Side-chain variants of a helical minibinder against carbonic anhydrase

This site on carbonic anhydrase posed a problem of mixed chemistry. Small nonpolar side chains lay among charged and hydrogen-bonding groups on several helices and a loop, so a binder had to cover the greasy patches without leaving buried polar atoms short of partners.

Target sequence: MEKKQLQHQNETFLKEMREQDPHFFEKLKEGQQPEMFVLACSDSRVSPSVITNMPLGKMFIHRNIANQVNVADESFTASLYYALKHLKVADILILGHTSCGGVRAAAEGNTEDALAPWLASVRESLGGAACEGLGEAASIKNVKTQMERLEKHPVYQQYGQGVSIVGAVFHVESGEIEWMN

The starting binder, with 68 residues and two helices: QSVEEQVKELTDRLLAIFERELLRIDQTAEDKGFSEEQHTRLFFRVWRRALADYRRRVAQVFREAAAQ

The predicted pose of the binder on its target:
């Protein structure tokens, strides 16, 4: 993708935003007060603000392969800490999706050195190596496991009082969101 | 004992350590009147220390598995 194409798309976006609210970027400049923290997969088809039609500023977003909650993940832990302690979000959304490449790779037993520790955590989310037949059900199980891991996360236990954990699966085949709770 | 079970045990140990240290961090910050910035720095320093030990042990688990 060329730099000029990105520039043109940004100009189109600016025109659309200014037509809707000429003061939008003045408001955005004042700072962020997101309503929720979102953990989603890095998959290119699952951009949280896009698929929920949410404006800039409403979601504080962390993304990783297979939307994992890992206490050993410094980047996730920093994002969760900031969301709860500094931004004081009201809700946390764990957003998975169907046809997840990370879930498939874990279930198939991919052992590449760069991925192996991460995929071991994903495989555990699926109930170990025995999780076969991986359609929609694997994505749902993964999200539910991450909700449970988040409830046990020390940062959530310490700073997450009154903050709801919501789970969802984006169905890439239809564009619909299925809520877990 | 499988690789997954060994990693799970190491992760549970990390969770227990981190839970205990978070309480100490909050108490220290209160006792010493830390700013938000000082509190945040202490948090990540303590967590990175625990994480470094965890990473070494997990790496060893995978090296031993690959040697078999």
């Amino acid at each position: 993708m060329e730099k000029k194409q990105l520039q043109h798309q940004n100009e189109t976006f600016l025109k659309e935003m200014r037509e809707q609210d000429p003061h939008f970027f003045e408001k955005l400049k004042e700072g962020q007060q997101p309503e929720m923290f979102v953990l989603a997969c890095s998959d290119s088809r699952v951009s949280p603000s896009v698929i929920t039609n949410m404006p800039l500023g409403k979601m504080f977003i962390h993304r990783n392969i297979a939307n994992q909650v890992n206490v050993a993940d410094e980047s996730f832990t920093a994002s969760l800490y900031y969301a709860l302690k500094h931004l004081k979000v009201a809700d946390i959304l764990i957003l998975g999706h169907t046809s997840c490449g990370g879930v498939r790779a874990a279930a198939e037993g991919n052992t590449e050195d760069a991925l192996a520790p991460w995929l071991a955590s994903v495989r555990e989310s699926l109930g170990g190596a025995a999780c076969e037949g991986l359609g929609e059900a694997a994505s749902i199980k993964n999200v539910k496991t991450q909700m449970e891991r988040l409830e046990k996360h020390p940062v959530y236990q310490q700073y997450g009082q009154g903050v709801s954990i919501v789970g969802a699966v984006f169905h890439v085949e239809s564009g619909e969101i299925e809520w877990m709770n | 004992q499988s690789v997954e079970e060994q990693v799970k045990e190491l992760t549970d140990r990390l969770l227990a350590i981190f839970e205990r240290e978070l309480l100490r961090i909050d108490q220290t910050a209160e006792d010493k009147g830390f700013s938000e910035e000082q509190h945040t720095r202490l948090f990540f320093r303590v967590w990175r220390r625990a994480l470094a030990d965890y990473r070494r042990r997990v790496a060893q688990v995978f090296r031993e598995a690959a040697a078999q």

All structures and outcomes here were computed predictions, and none was measured. Each variant was compared with the parent, the best design at that point. Residues numbered up to 68 belong to the binder, and all higher numbers to the target.

1. The first edit changed phenylalanine 62 to arginine, late in the binder's second helix, where the ring had rested on target Ala116 and Pro117. The predicted effect was positive, and the variant became the parent. Arg62 had no lasting partner in this model, and the contacts of binder Glu4 with target Arg123, Lys8 with Glu124 and Leu14 with Ala72 disappeared. These losses did not explain the gain, though a charged side chain may have suited the edge of the interface better.

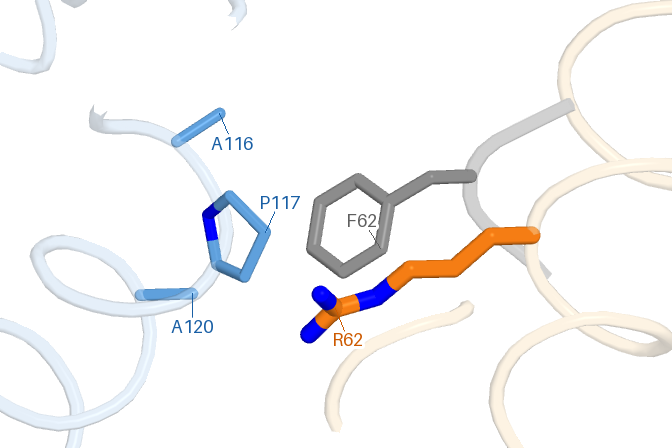
Phenylalanine 62 to arginine, with the old side chain in gray, the new one in orange and target Ala116, Pro117 and Ala120 in blue. Here and below, any dashes link polar atoms that lie close in one sampled model; the text goes by what most predictions agree on, which may be fewer bonds.

2. In the first helix, leucine 23 to proline replaced a residue that had only grazed target Gln158. Predicted affinity rose, and the edit was carried forward. Pro23 sat against Gln158, binder His39 gained a hydrogen bond to target Lys85, and binder Phe18 lost touch with target Val155. Proline usually strains a helix, but here its compact ring may have allowed a closer local fit.

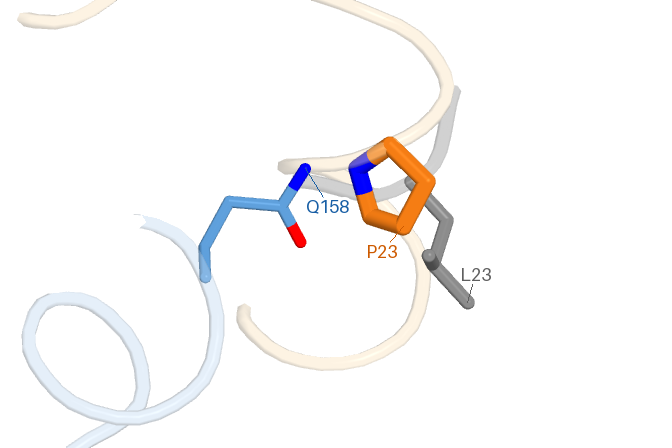
Leucine 23 to proline, shown with target Gln158.

3. Tyrosine 54 to phenylalanine removed the hydroxyl from a second-helix ring that lay against Ala72 in the target's loop. The edit was computed to be strongly unfavorable, and the parent was kept. No reliable binding arrangement emerged. The hydroxyl apparently mattered, although the parent's contacts showed no hydrogen bond from it to the target and left the reason open.

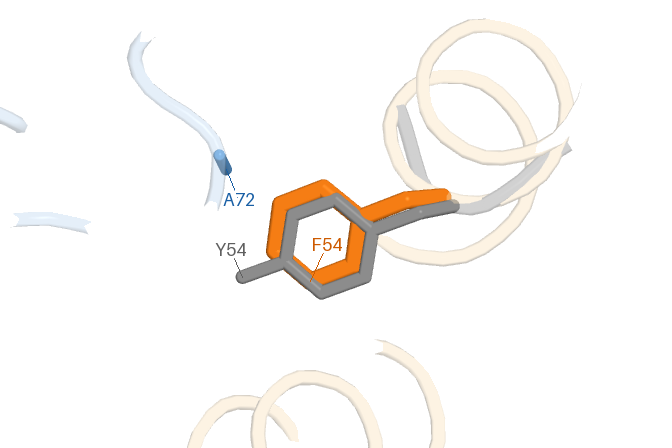
Tyrosine 54 to phenylalanine near target Ala72, with the variant laid onto the parent's pose.

4. Phenylalanine 44 to methionine put a flexible chain in place of a second-helix ring that had covered target Ala78 and Tyr81. Predicted affinity was essentially unchanged, so the parent stayed. Met44 kept Ala78 and reached Glu74 instead of Tyr81. Binder His39 moved its hydrogen bond from target Lys85 to Tyr81 and leaned on that ring, while binder Leu51 met Glu74. This rearrangement may have compensated for the missing aromatic contact.

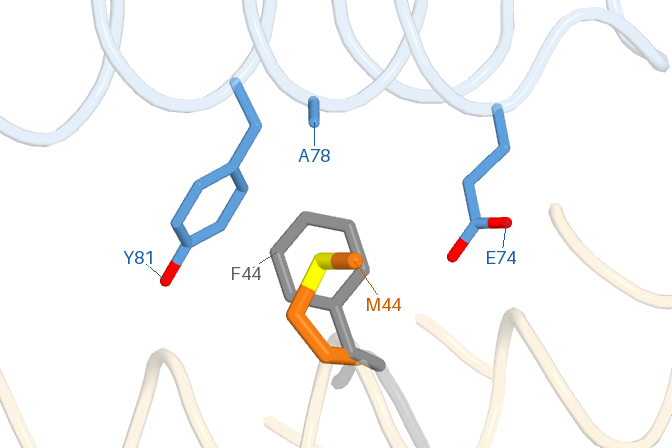
Phenylalanine 44 to methionine among target Glu74, Ala78 and Tyr81.

5. One helical turn along, tryptophan 47 to tyrosine altered a residue that touched target Val71 and Thr77 in the parent. The edit was computed to be favorable and was adopted. Tyr47 lay against Glu74 and Thr77 and formed hydrogen bonds to Thr77 and the backbone of Val71. Binder Leu14 also gained contact with Val71, and Phe18 regained Val155. The phenol probably suited this mixed surface because it offered a ring for packing and a hydroxyl able to donate and accept hydrogen bonds.

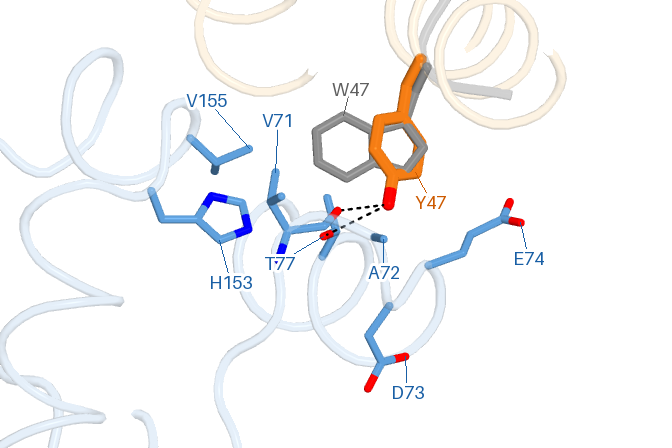
Tryptophan 47 to tyrosine, with target residues including Val71, Glu74 and Thr77.

6. Arginine 55 to isoleucine placed a branched nonpolar group at a second-helix position that had made only glancing contact with target Ala72. Predicted affinity fell sharply, and the edit was dropped. The variant could not be placed on the target with confidence. So faint a contact did not account for the loss, but the arginine may have supported the helix or offered a useful charge near target Glu74.

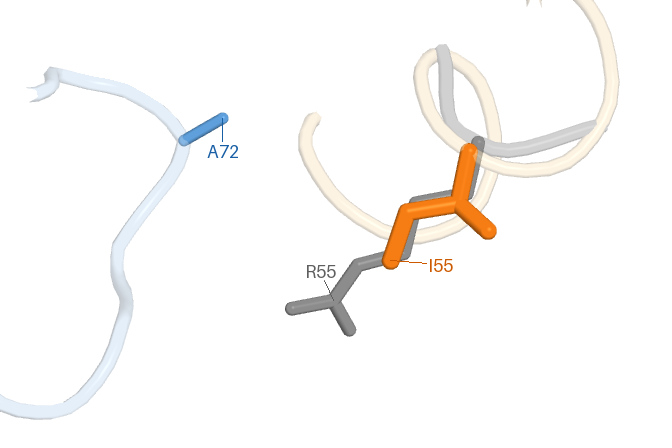
Arginine 55 to isoleucine beside target Ala72, with the variant superimposed on the parent's pose.

7. Glutamate 36 to aspartate shortened an acidic side chain, early in the second helix, that formed a salt bridge with target Lys85. The predicted effect was negative, and Glu36 was retained. Asp36 still made the salt bridge, but binder Phe18 parted from target Val155. Reaching the lysine with a shorter arm may have compromised packing elsewhere, which would make length matter as well as charge.

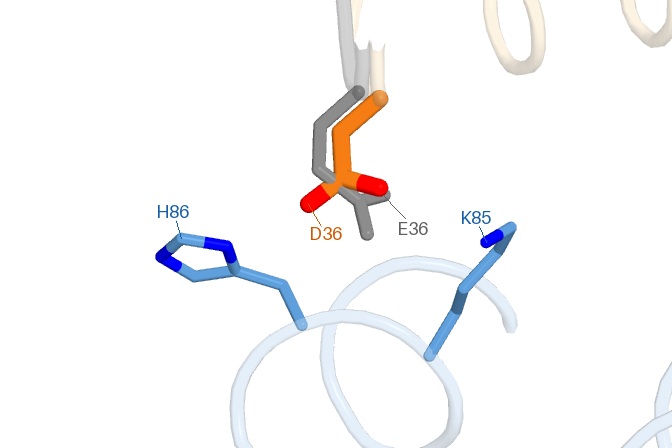
Glutamate 36 to aspartate, shown with target Lys85 and His86.

8. Histidine 39 to serine trimmed a second-helix residue that both leaned on target Lys85 and hydrogen-bonded to it. Predicted affinity fell, leaving the parent in place. Ser39 found no stable partner. Binder Leu14 lost target Val71 and Ala72, and Leu15 lost Pro154, although binder Arg55 gained a salt bridge to Glu74 and a hydrogen bond to the Ala72 backbone. Serine was probably too short to reach Lys85, and the new polar contacts seemed insufficient to repay the lost packing.

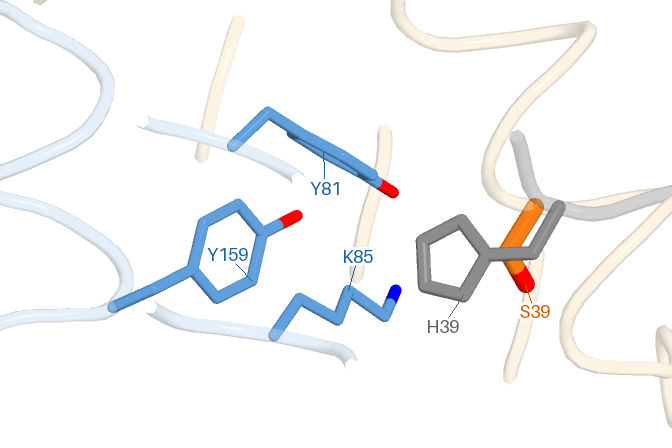
Histidine 39 to serine, with target Tyr81, Lys85 and Tyr159.

9. Leucine 14 to methionine changed a first-helix residue that covered Val71 and Ala72 of the target's loop. This was computed to be unfavorable and was not kept. Met14 held only Val71, and the binder shifted. Binder Leu22 reached target Gln157, Thr40 hydrogen-bonded to Tyr159 and Phe43 met Pro154, while Leu15 left Pro154 and Phe18 left Val71 and Val155. Leucine's compact, branched shape may have seated the helix better than a longer chain could.

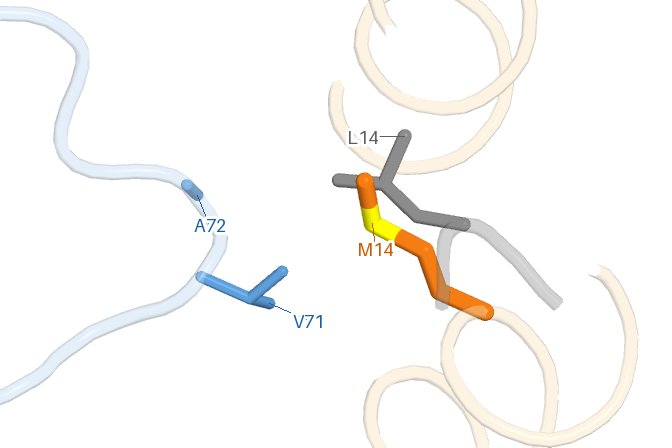
Leucine 14 to methionine beside target Val71 and Ala72.

10. Aspartate 26 to methionine replaced a first-helix carboxylate that hydrogen-bonded to target Gln158 and Tyr159 and rested against the latter. The predicted effect was about neutral, and the parent stood. Met26 merely brushed Gln158 in a shifted pose. Binder Leu14 and Leu15 lost their contacts with the loop and Pro154, respectively, while Glu4 met target Ala120, Phe43 met Pro154 and Thr40 hydrogen-bonded to Tyr159. The new arrangement apparently offset what was lost.

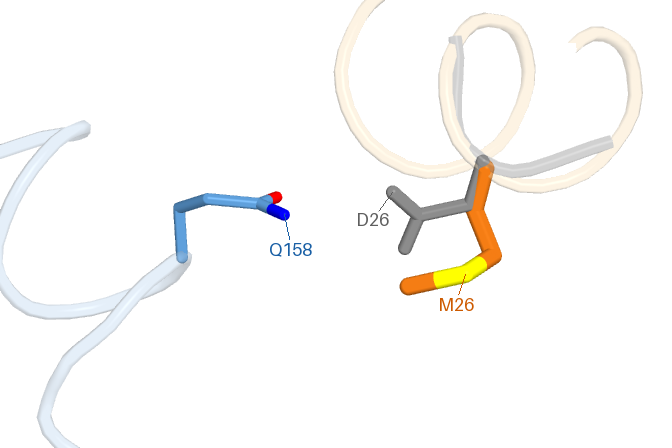
Aspartate 26 to methionine near target Gln158, with the parent laid onto the new pose.

11. Tyrosine 47 to glutamate exchanged an acid for the ring that lay on target Glu74 and Thr77 and hydrogen-bonded to Thr77 and the Val71 backbone. Predicted affinity fell, and Tyr47 stayed. The binder took a different pose, with Glu47 touching target Gly135 and Ala137 and hydrogen-bonding to the backbone of Glu136 and Ala137. Losing the ring and bringing a negative charge toward Glu74 plausibly made the original site less attractive.

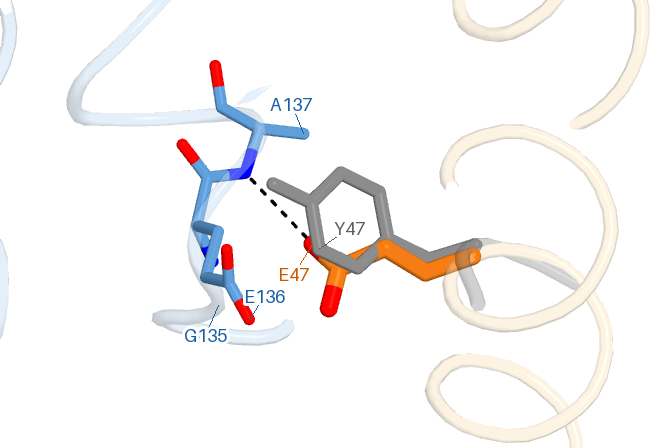
Tyrosine 47 to glutamate with target Gly135, Glu136 and Ala137, the parent overlaid on the new pose.

12. Histidine 39 to glutamate introduced a negative charge where the imidazole had packed and hydrogen-bonded with target Lys85. The predicted effect was negative, and the variant was set aside. Glu39 formed a hydrogen bond to target Gln158 and did not pair with the lysine. Binder Leu51 and Arg55 engaged target Glu74, but Leu14 lost Val71 and Ala72, and Phe18 lost Val155. As with serine, the result suggested that histidine's particular fit mattered, and a complementary charge did not replace it.

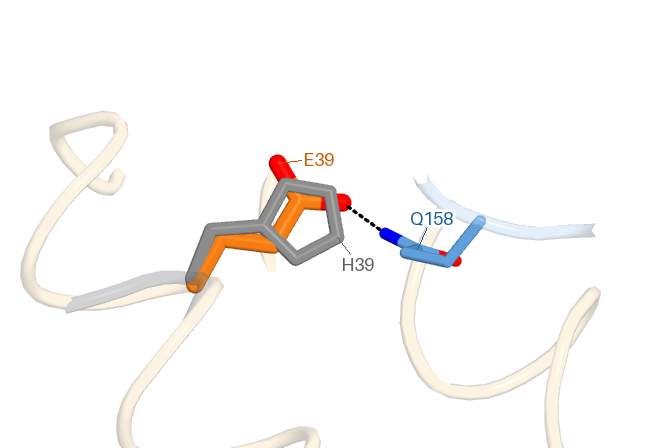
Histidine 39 to glutamate near target Gln158, with the parent placed onto the new pose.

13. Tyrosine 47 to histidine substituted a smaller polar ring for the phenol that spanned target Glu74, Thr77 and the Val71 backbone. The edit was computed to be highly unfavorable, and the parent was unchanged. No trustworthy pose was obtained, so new contacts could not be assigned. Histidine may have lacked the reach to make tyrosine's hydrogen bonds while also offering less packing surface than tryptophan.

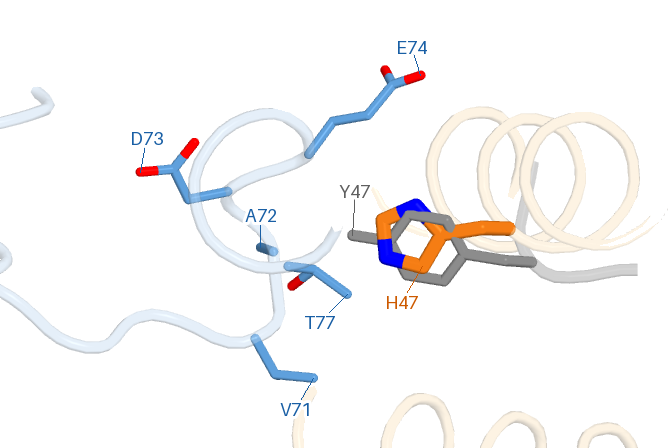
Tyrosine 47 to histidine, with target Val71, Ala72, Asp73, Glu74 and Thr77.

14. Leucine 14 to phenylalanine enlarged the side chain lying over target Val71 and Ala72. Predicted affinity fell, and the leucine was kept. Phe14 retained only Val71, and the pose moved. Binder Phe18 lost target Val71 and Val155, Leu22 traded Pro154 for Gln157, Leu15 reached Lys152, and Thr40 hydrogen-bonded to Tyr159. Together with the methionine variant, this suggested that the loop selected for shape as well as nonpolar character.

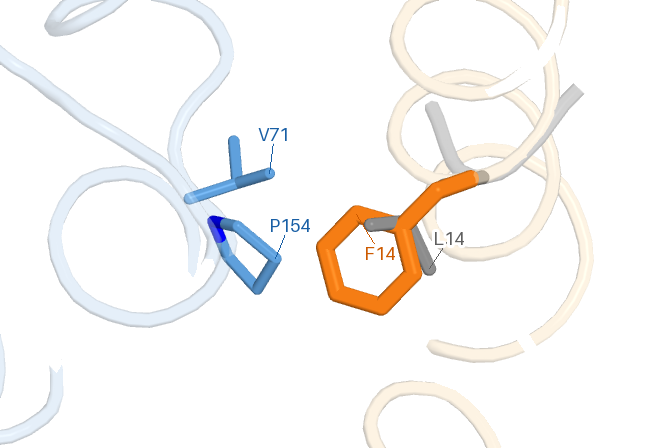
Leucine 14 to phenylalanine with target Val71 and Pro154, the parent superimposed on the new pose.

15. Phenylalanine 18 to methionine replaced a first-helix ring set among target Val71, Pro154 and Val155. The predicted effect was positive, and this variant became the parent. Met18 touched only Pro154, while binder Leu22 gained contact with target Tyr159. The slimmer, more flexible chain may have let its neighbor settle closer, even though it touched less of the target itself.

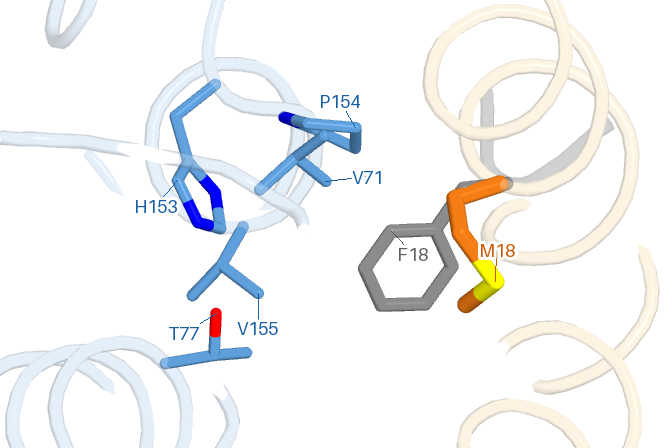
Phenylalanine 18 to methionine, with target residues including Val71, Pro154 and Val155.

16. Histidine 39 to tyrosine put a larger ring at the position that lay against target Lys85 and shared a hydrogen bond with it. Predicted affinity fell steeply, and the edit was rejected. Tyr39 instead packed and hydrogen-bonded with target Gln158 as the binder shifted. Binder Leu14 lost Ala72, and Leu22 lost Pro154 and Gln158, while Lys8 gained Glu124, Thr40 gained Tyr159 and Phe43 gained Pro154. Tyrosine was perhaps too bulky for histidine's place, and like the other replacements it gave up Lys85.

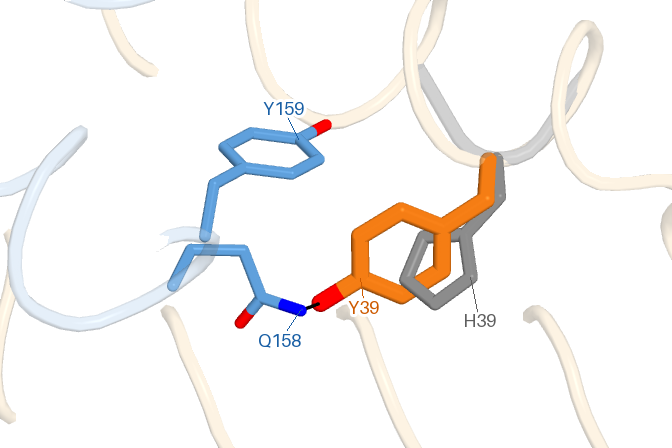
Histidine 39 to tyrosine with target Gln158 and Tyr159, the parent laid onto the new pose.

The best design was variant 15, which combined phenylalanine 62 to arginine, leucine 23 to proline, tryptophan 47 to tyrosine and phenylalanine 18 to methionine. Its predicted affinity was far above that of the start, and its interface was modelled with confidence.

Final sequence: QSVEEQVKELTDRLLAIMERELPRIDQTAEDKGFSEEQHTRLFFRVYRRALADYRRRVAQVRREAAAQ

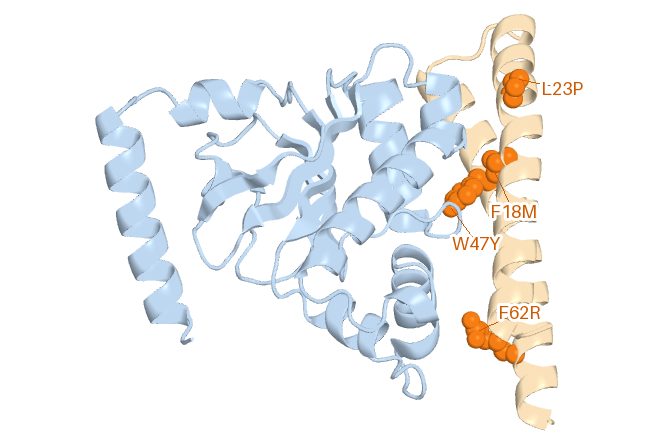
The whole final complex, with the target in pale blue, the binder in pale orange and the side chains that differ from the start as orange spheres.

On the binder's first helix, the predictions favored a nonaromatic, nonpolar face: Leu14 on target Val71 and Ala72, Leu15, Met18 and Leu22 around Pro154, and Pro23 against Gln158. On the second helix they favored polar groups of the right reach, with Glu36 and His39 at target Lys85 and Tyr47 linking Thr77 to the Val71 backbone. Tyr54 and Arg55 were best retained near target Ala72, and arginine was preferred to phenylalanine at position 62, where it touched Pro117 in the final model. Binder Thr40 and Phe43 at target Tyr81, and Arg48 at Glu74, also carried the interface but, like Leu15 and Leu22, were never varied. Positions 26 and 44 tolerated methionine without benefit.

The predictions disfavored longer or bulkier chains at binder position 14, a shorter acid at 36, every replacement tried at 39, and glutamate or histidine at 47. They also weighed heavily against phenylalanine at 54 and isoleucine at 55, where modest contacts had given little warning of the cost.